The target is a minor capsid protein from Bacillaceae.

Target sequence: MTHVKITIDTKRVGPKLINATKKARYVVTEQILKDSNHFIPFDQGDLMKSGIRASQLEDGKVIWDMPYARFLYYGVRMNFSKDTNPYAGPLWYERAQSAYGGDWIKVAERAVRAEL

Starting minibinder: MESSEFEEYRDSKFIVDEYYDYMIKWITFKILMPELVQEFKDAIKENPGNKKYLIEAFKALAEFLAKQSSDSFDFEFYKKFAEELAEELKSVQ

Modelled complex:
Amino acid sequence: MTHVKITIDTKRVGPKLINATKKARYVVTEQILKDSNHFIPFDQGDLMKSGIRASQLEDGKVIWDMPYARFLYYGVRMNFSKDTNPYAGPLWYERAQSAYGGDWIKVAERAVRAEL
Amino acid sequence: MESSEFEEYRDSKFIVDEYYDYMIKWITFKILMPELVQEFKDAIKENPGNKKYLIEAFKALAEFLAKQSSDSFDFEFYKKFAEELAEELKSVQ
């Protein structure tokens, strides 16, 4: 009697999950950086550029590494010009998250599906 | 403000991390597990005599993947999702 056997390759499932997570992390982190920078005033161009320079997208870290970056983020004793960017102000990540957080989830889902 | 306190402010980076990483891990698990369930459904259909073994194998694999994907505070959420999918295997003919 001949048996038909189907072997589930469980050995590949863990690495597949890890790789899909890794690829999605990079793409989402890049999108967060871009969207957050939308809320940084143009007269803070060095702050915006530091995000591009210092971020570790493979590790899921968006980093603005200018002196006093955390101080600027919370807006302590700061007035932000809106002359060239009406969205400019403190809390640029949190405001981006409020505006685009749902889109970031969709970016993650798309990236994961492309790798699975 | 002391000199050391001022220098602490000077080097104060702003870092955003980890918050979306747990969401990405969940999204990956949520998308992968139904695909894995379908592979087990197909295996049960090809080998009906192994149904009980295959259900227990799925549960063990899913628990391992849930542990790999979660941390201590959300492991039960992952595990419950996988157990609900495991119930689908019981109805395979």

All structures and effects on binding described here were computational predictions, not measurements.

The first step made the substitutions Y20H and T28L in the starting design, the initial reference. Binder Tyr20 had packed against target Ile32 and Trp104, while binder Thr28 hydrogen-bonded to target Thr21 and touched Leu17 and Val112. The variant was predicted to bind far worse than the reference. No reliable pose emerged; a smaller ring at 20 or a lost hydroxyl at 28 could have been responsible.

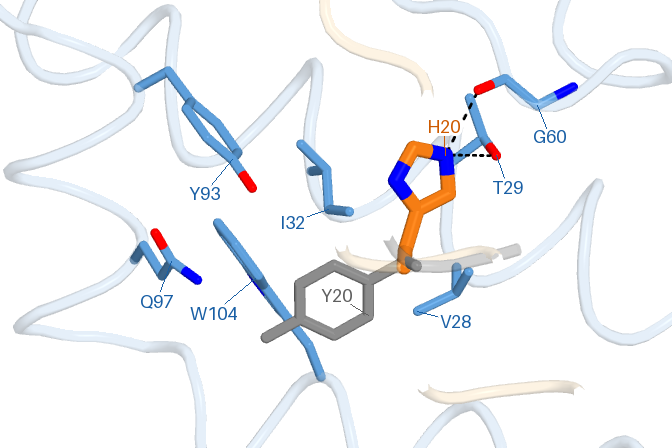
Y20H near target Ile32 and Trp104, with the old side chain gray, the new one orange and target residues blue. Each close-up shows one of several predicted models, with close polar atoms joined by dashes; the text counts only contacts that most of the models share.

Step two paired T28S, at the same contact with target Thr21, with E35Q, where the glutamate had grazed target Lys16 and Leu116. Predicted affinity rose, and this variant became the reference. Binder Ser28 kept the hydrogen bond and the Val112 contact, Gln35 brushed Leu116, and binder Met23 gained packing on target Ile105. Shedding a methyl group may have let the helix settle, though neither substitution was tested alone.

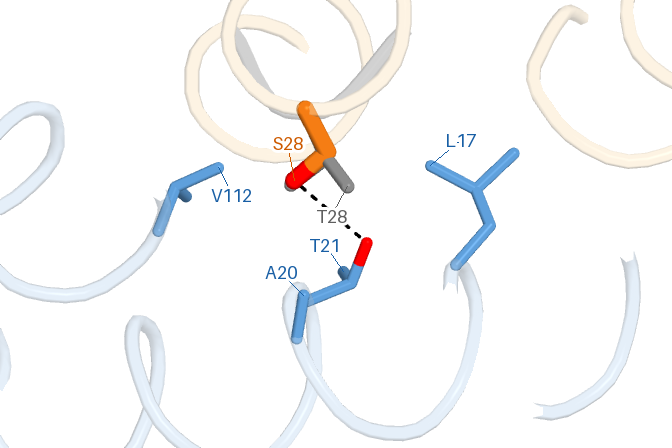
T28S among target Leu17, Thr21 and Val112.

Next came N50V and L54M. The binder's loop residue Asn50 had touched target Val4, whereas Leu54, in the second helix, had no steady partner. Together they strongly disfavored predicted binding. The model found no dependable pose, perhaps because β-branched valine suited the loop poorly.

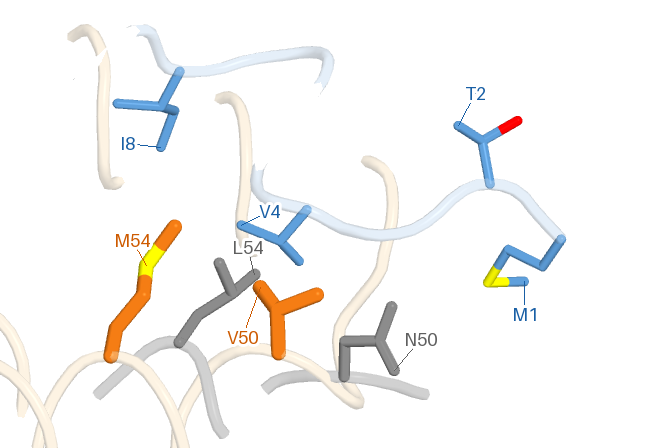
N50V and L54M, overlaid on the earlier pose, near target Val4 and Ile8.

Step four combined L54F with L61H, replacing the unengaged binder Leu54 and a leucine that rested on target Thr10. Computed binding was far below the reference. Phe54 reached target Val4 and Ile6, and His61 hydrogen-bonded to Thr10, but several contacts vanished, including binder Lys30's salt bridge to target Glu109. A polar ring at 61 may have disturbed the helix packing.

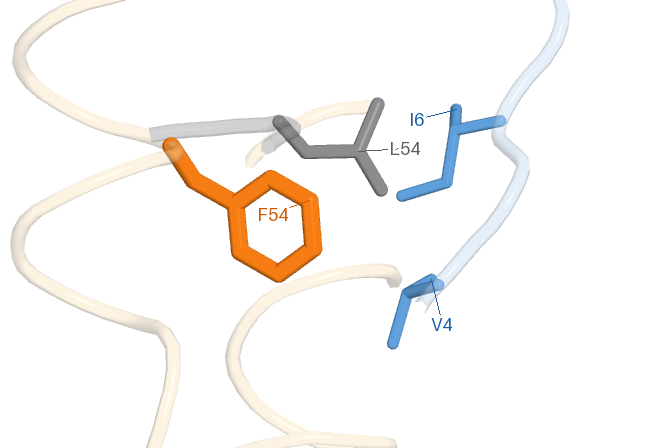
L54F beside target Val4 and Ile6, with the old binder overlaid on the new pose.

E18N and I31V followed. Binder Glu18 had only skimmed target Gly60, while Ile31 lay against target Glu109, Val112, Arg113 and Leu116. The variant matched the reference in predicted binding and was not kept. Asn18 still skimmed Gly60, and Val31 held all those partners except Glu109, which apparently sufficed even without binder Lys30's salt bridge.

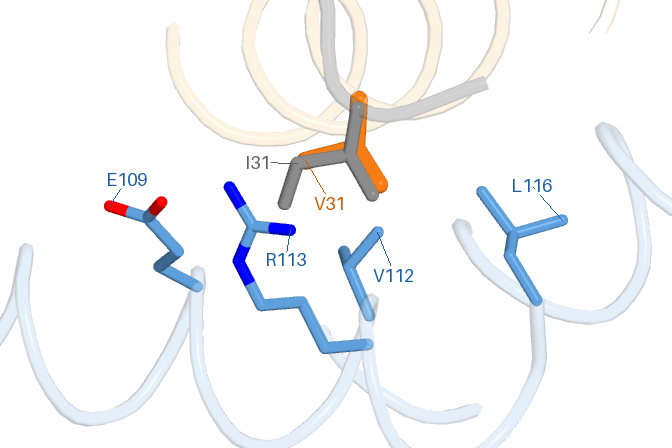
I31V facing target Glu109, Val112, Arg113 and Leu116.

Step six introduced K13R and A43V, where binder Lys13 had packed on target Asp65 and Ala43 had grazed target Ile8. Modelled affinity fell sharply. Arg13 added a hydrogen bond involving the backbone to target Arg70, but Val43 made no steady contact and the Lys30 salt bridge was lost. Binder Lys25 also came close to target Arg25, so charge repulsion may have contributed.

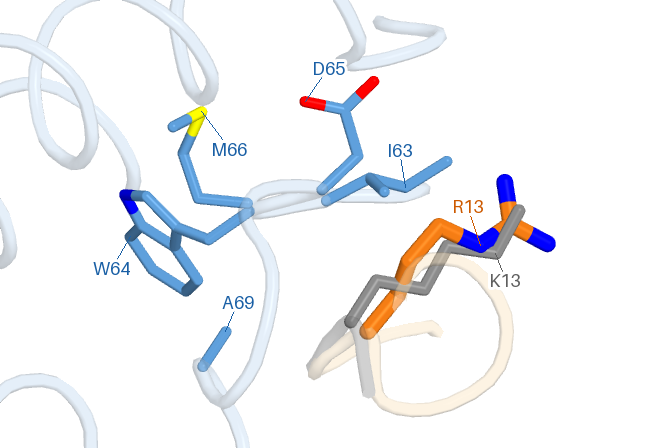
K13R near target Ile63, Trp64 and Asp65.

In step seven, S28Q replaced the binder serine bonded to target Thr21, and N47I changed a loop residue without a steady partner. The pair was predicted to disfavor binding heavily. No convincing complex formed. As with leucine earlier, a longer side chain at 28 probably lacked room.

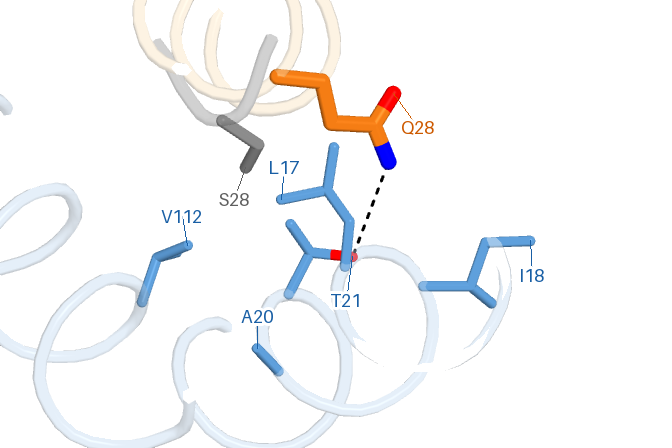
S28Q among target Leu17, Thr21 and Val112.

Step eight tried Y9F with L54F. Binder Tyr9 had leaned on target Tyr68, and Leu54 had lacked a partner. Predicted binding was flat, so the reference stood. Phe9 packed on target Tyr68 and Phe71, suggesting the hydroxyl was dispensable, and Phe54 touched target Ile6. This tolerance of L54F pointed to L61H as the likelier problem in step four.

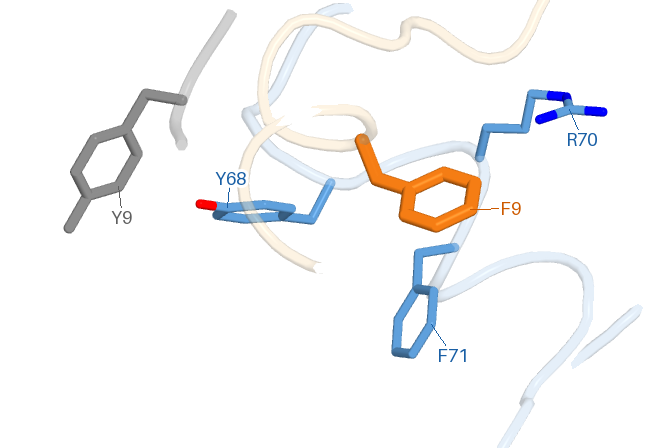
Y9F near target Tyr68 and Phe71, with the old binder overlaid on the new pose.

F14Y and L61A came next. Binder Phe14 had paired its backbone with target Trp64 and set its ring against Trp64, Ala69, Arg70 and Tyr73; Leu61 had touched target Thr10. The variant greatly underperformed the reference in predicted binding. Its placement was uncertain. Either a hydroxyl forced into that aromatic pocket or lost hydrophobic bulk at 61 could explain this.

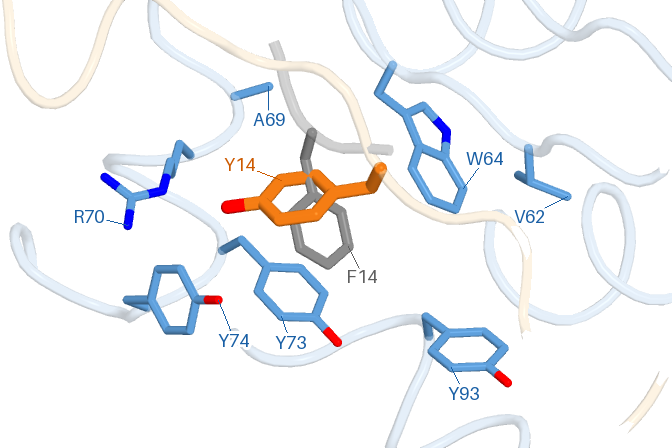
F14Y among target Trp64, Ala69, Arg70 and Tyr73.

Step ten made E18Q, at the binder's faint contact with target Gly60, and F40M, removing a ring that packed on target Ile8. Computed affinity dropped steeply, with no trustworthy pose. Since position 18 had already accepted an amide, losing Phe40 was the more plausible cause.

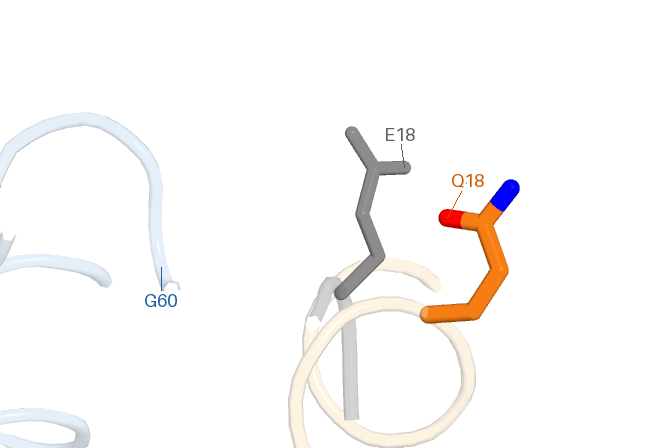
E18Q beside target Gly60.

Step eleven joined S12G to N50V. Binder Ser12 had formed backbone hydrogen bonds with target Ala69 and Arg70, and Asn50 had touched target Val4. The combination strongly disfavored modelled binding. The binder could not be placed reliably, as with the earlier N50V variant, which cast suspicion on the valine.

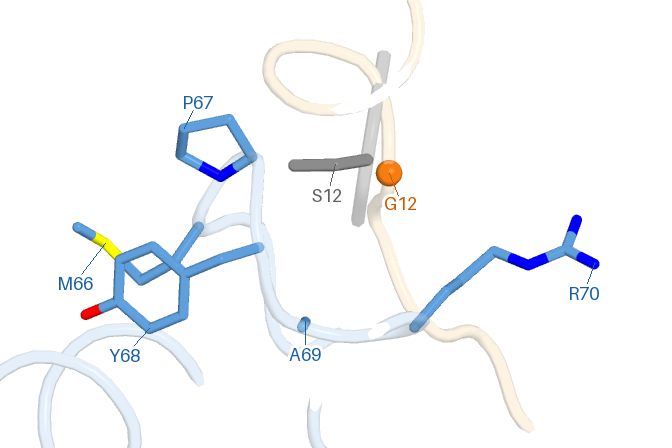
S12G alongside target Pro67, Ala69 and Arg70.

Y20L and F29E then altered the binder tyrosine lying on target Ile32 and Trp104 and a phenylalanine that grazed target Leu17. Predicted binding went far down. Leu20 touched target Thr29, Ile32 and Gly60 but not Trp104, Glu29 had no steady partner, and binder Asp21 lost its salt bridge to target Arg25. The helix seemed to have shifted, perhaps for want of the large ring at 20.

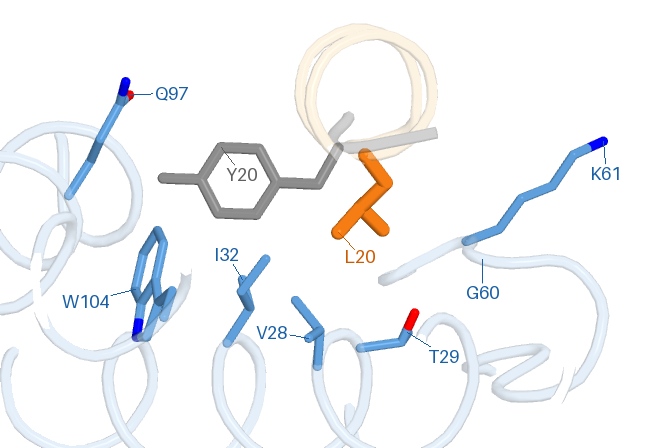
Y20L among target Thr29, Ile32, Gly60 and Trp104.

Step thirteen enlarged two binder residues through S28L and I31W. Ser28 had bonded to target Thr21, and Ile31 had covered the target patch from Glu109 to Leu116. The variant was expected to bind much more weakly than the reference. No credible pose was found, consistent with crowding where the helices meet.

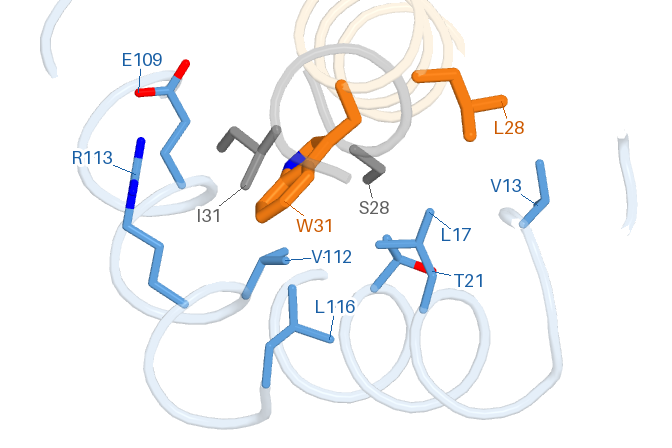
I31W and S28L facing target Thr21, Val112 and Leu116.

Step fourteen brought Y9D and L65M, where binder Tyr9 had touched target Tyr68 and Leu65 had packed on target Val13 and Leu17. Predicted affinity fell a long way. Met65 kept both partners, Asp9 touched target Phe71 instead, and binder Gln68 lost its hold on target Gly14 and Ile18. Carboxylate probably suited the aromatic patch poorly, though methionine may also have displaced the second helix.

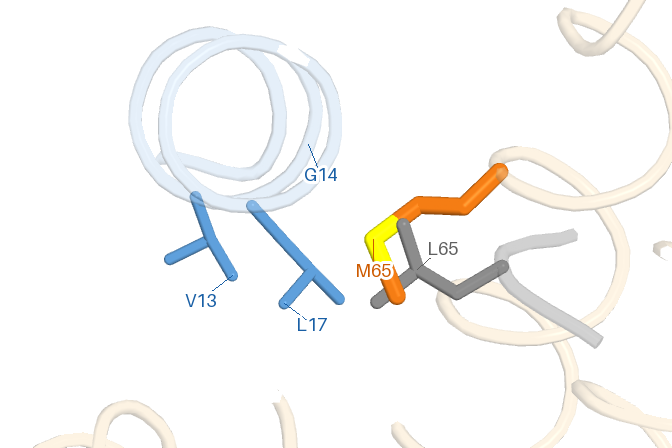
L65M near target Val13, Gly14 and Leu17, with the old binder overlaid on the new pose.

Step fifteen combined S12G, at the binder's backbone link to target Ala69 and Arg70, with E39Q, where the glutamate had brushed target Ile8. The pair favored predicted binding and became the reference. Gly12 added a backbone hydrogen bond to target Pro67, while Gln39 remained peripheral. Glycine's flexibility may have improved the fit, although E39Q could share the credit. Binder Asn50 lost contact with target Val4, hinting that N50V had harmed the loop's shape rather than that contact.

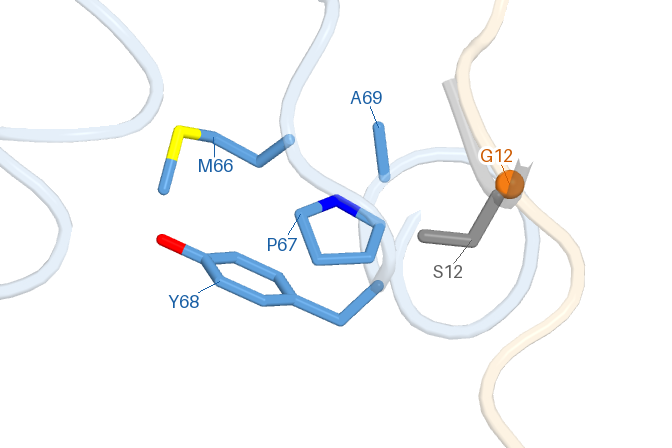
S12G alongside target Met66, Pro67, Tyr68 and Ala69.

K13Y and I27A followed, changing the binder lysine on target Asp65 and an isoleucine packed on target Ala108 and Glu109. Computed binding was down sharply. Tyr13 still touched Asp65, but Ala27 barely reached the target, and binder Leu32 and Gln68 lost contacts. Poorer packing at 27 or the missing positive charge at 13 may have loosened the interface.

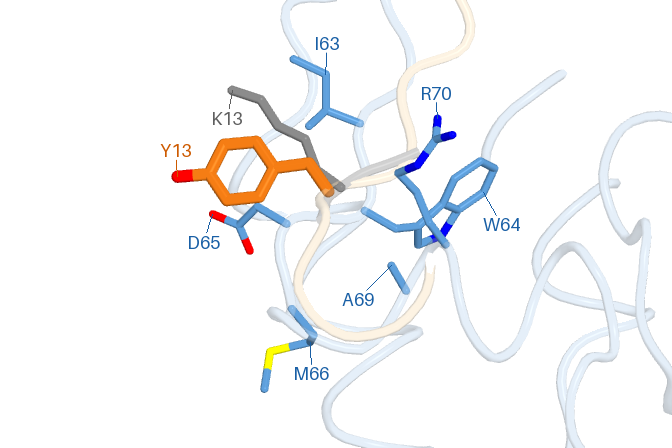
K13Y near target Ile63, Asp65 and Arg70.

Step seventeen made D11E and Y19L. Binder Asp11 had rested on target Arg70, and Tyr19 had skimmed target Gln97. The variant roughly equalled the reference in predicted binding and was set aside. Glu11 only grazed target Pro67, while Leu19 packed on target Tyr93 and binder Glu18 gained a backbone bond to target Gly60. Gains and losses may have cancelled.

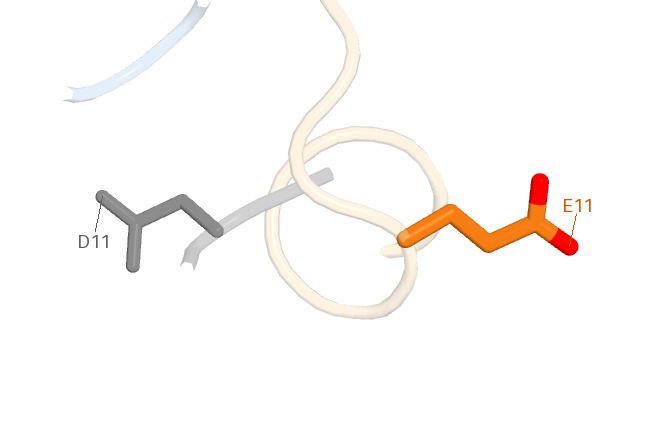
D11E, with the old binder overlaid on the new pose and no target residue close enough to draw.

In step eighteen, K30R and L36P replaced binder residues that lightly touched the target, Lys30 at Glu109 and Leu36 at Ile8 and Val13. Modelled affinity fell drastically, leaving no reliable pose. Such faint contacts hardly explained this; proline more likely disrupted the first helix.

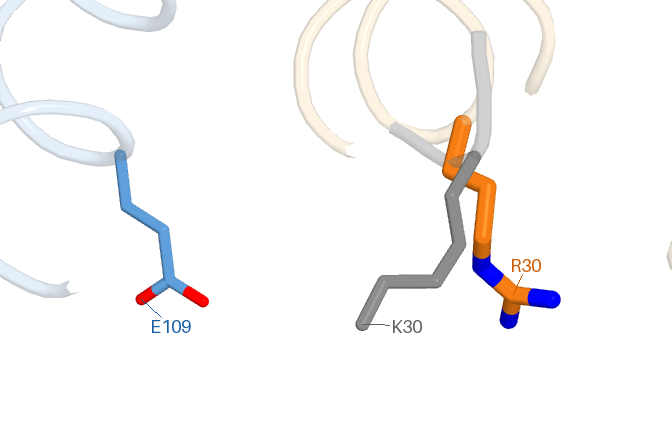
K30R beside target Glu109.

The best design came from step fifteen and carried S12G, T28S, E35Q and E39Q. It was predicted to bind far better than the start, with a confidently modelled interface.

Final sequence: MESSEFEEYRDGKFIVDEYYDYMIKWISFKILMPQLVQQFKDAIKENPGNKKYLIEAFKALAEFLAKQSSDSFDFEFYKKFAEELAEELKSVQ

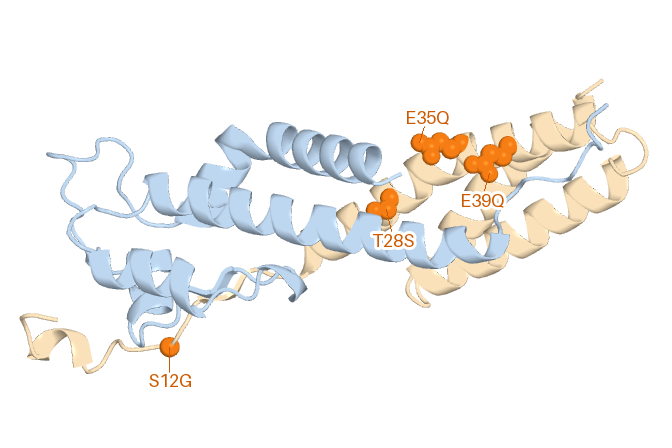
The final complex, with the target pale blue, the binder pale orange and side chains that differ from the start as orange spheres.

For this target, the predictions favored a binder loop and strand that paired backbones with target Val62, Trp64 and Pro67 through Arg70, using glycine at 12 and phenylalanine at 14, with an aromatic ring nearby at 9. Along the first helix, they favored tyrosine at 20 against target Trp104, aspartate at 21 opposite target Arg25, and a small hydroxyl-bearing residue at 28 for target Thr21. Aliphatic side chains at binder 24, 27, 31 and 32 covered the target's helices. Binder Phe40, Leu61 and Leu65 met target Ile8, Thr10, Val13 and Leu17.

The predictions argued against bulk at binder 28 or 31, shrinking the hydrophobic anchors substantially, replacing Lys13 or Leu61, valine at 50 and proline within the helix. Because the substitutions came in pairs, each of these preferences remains an inference.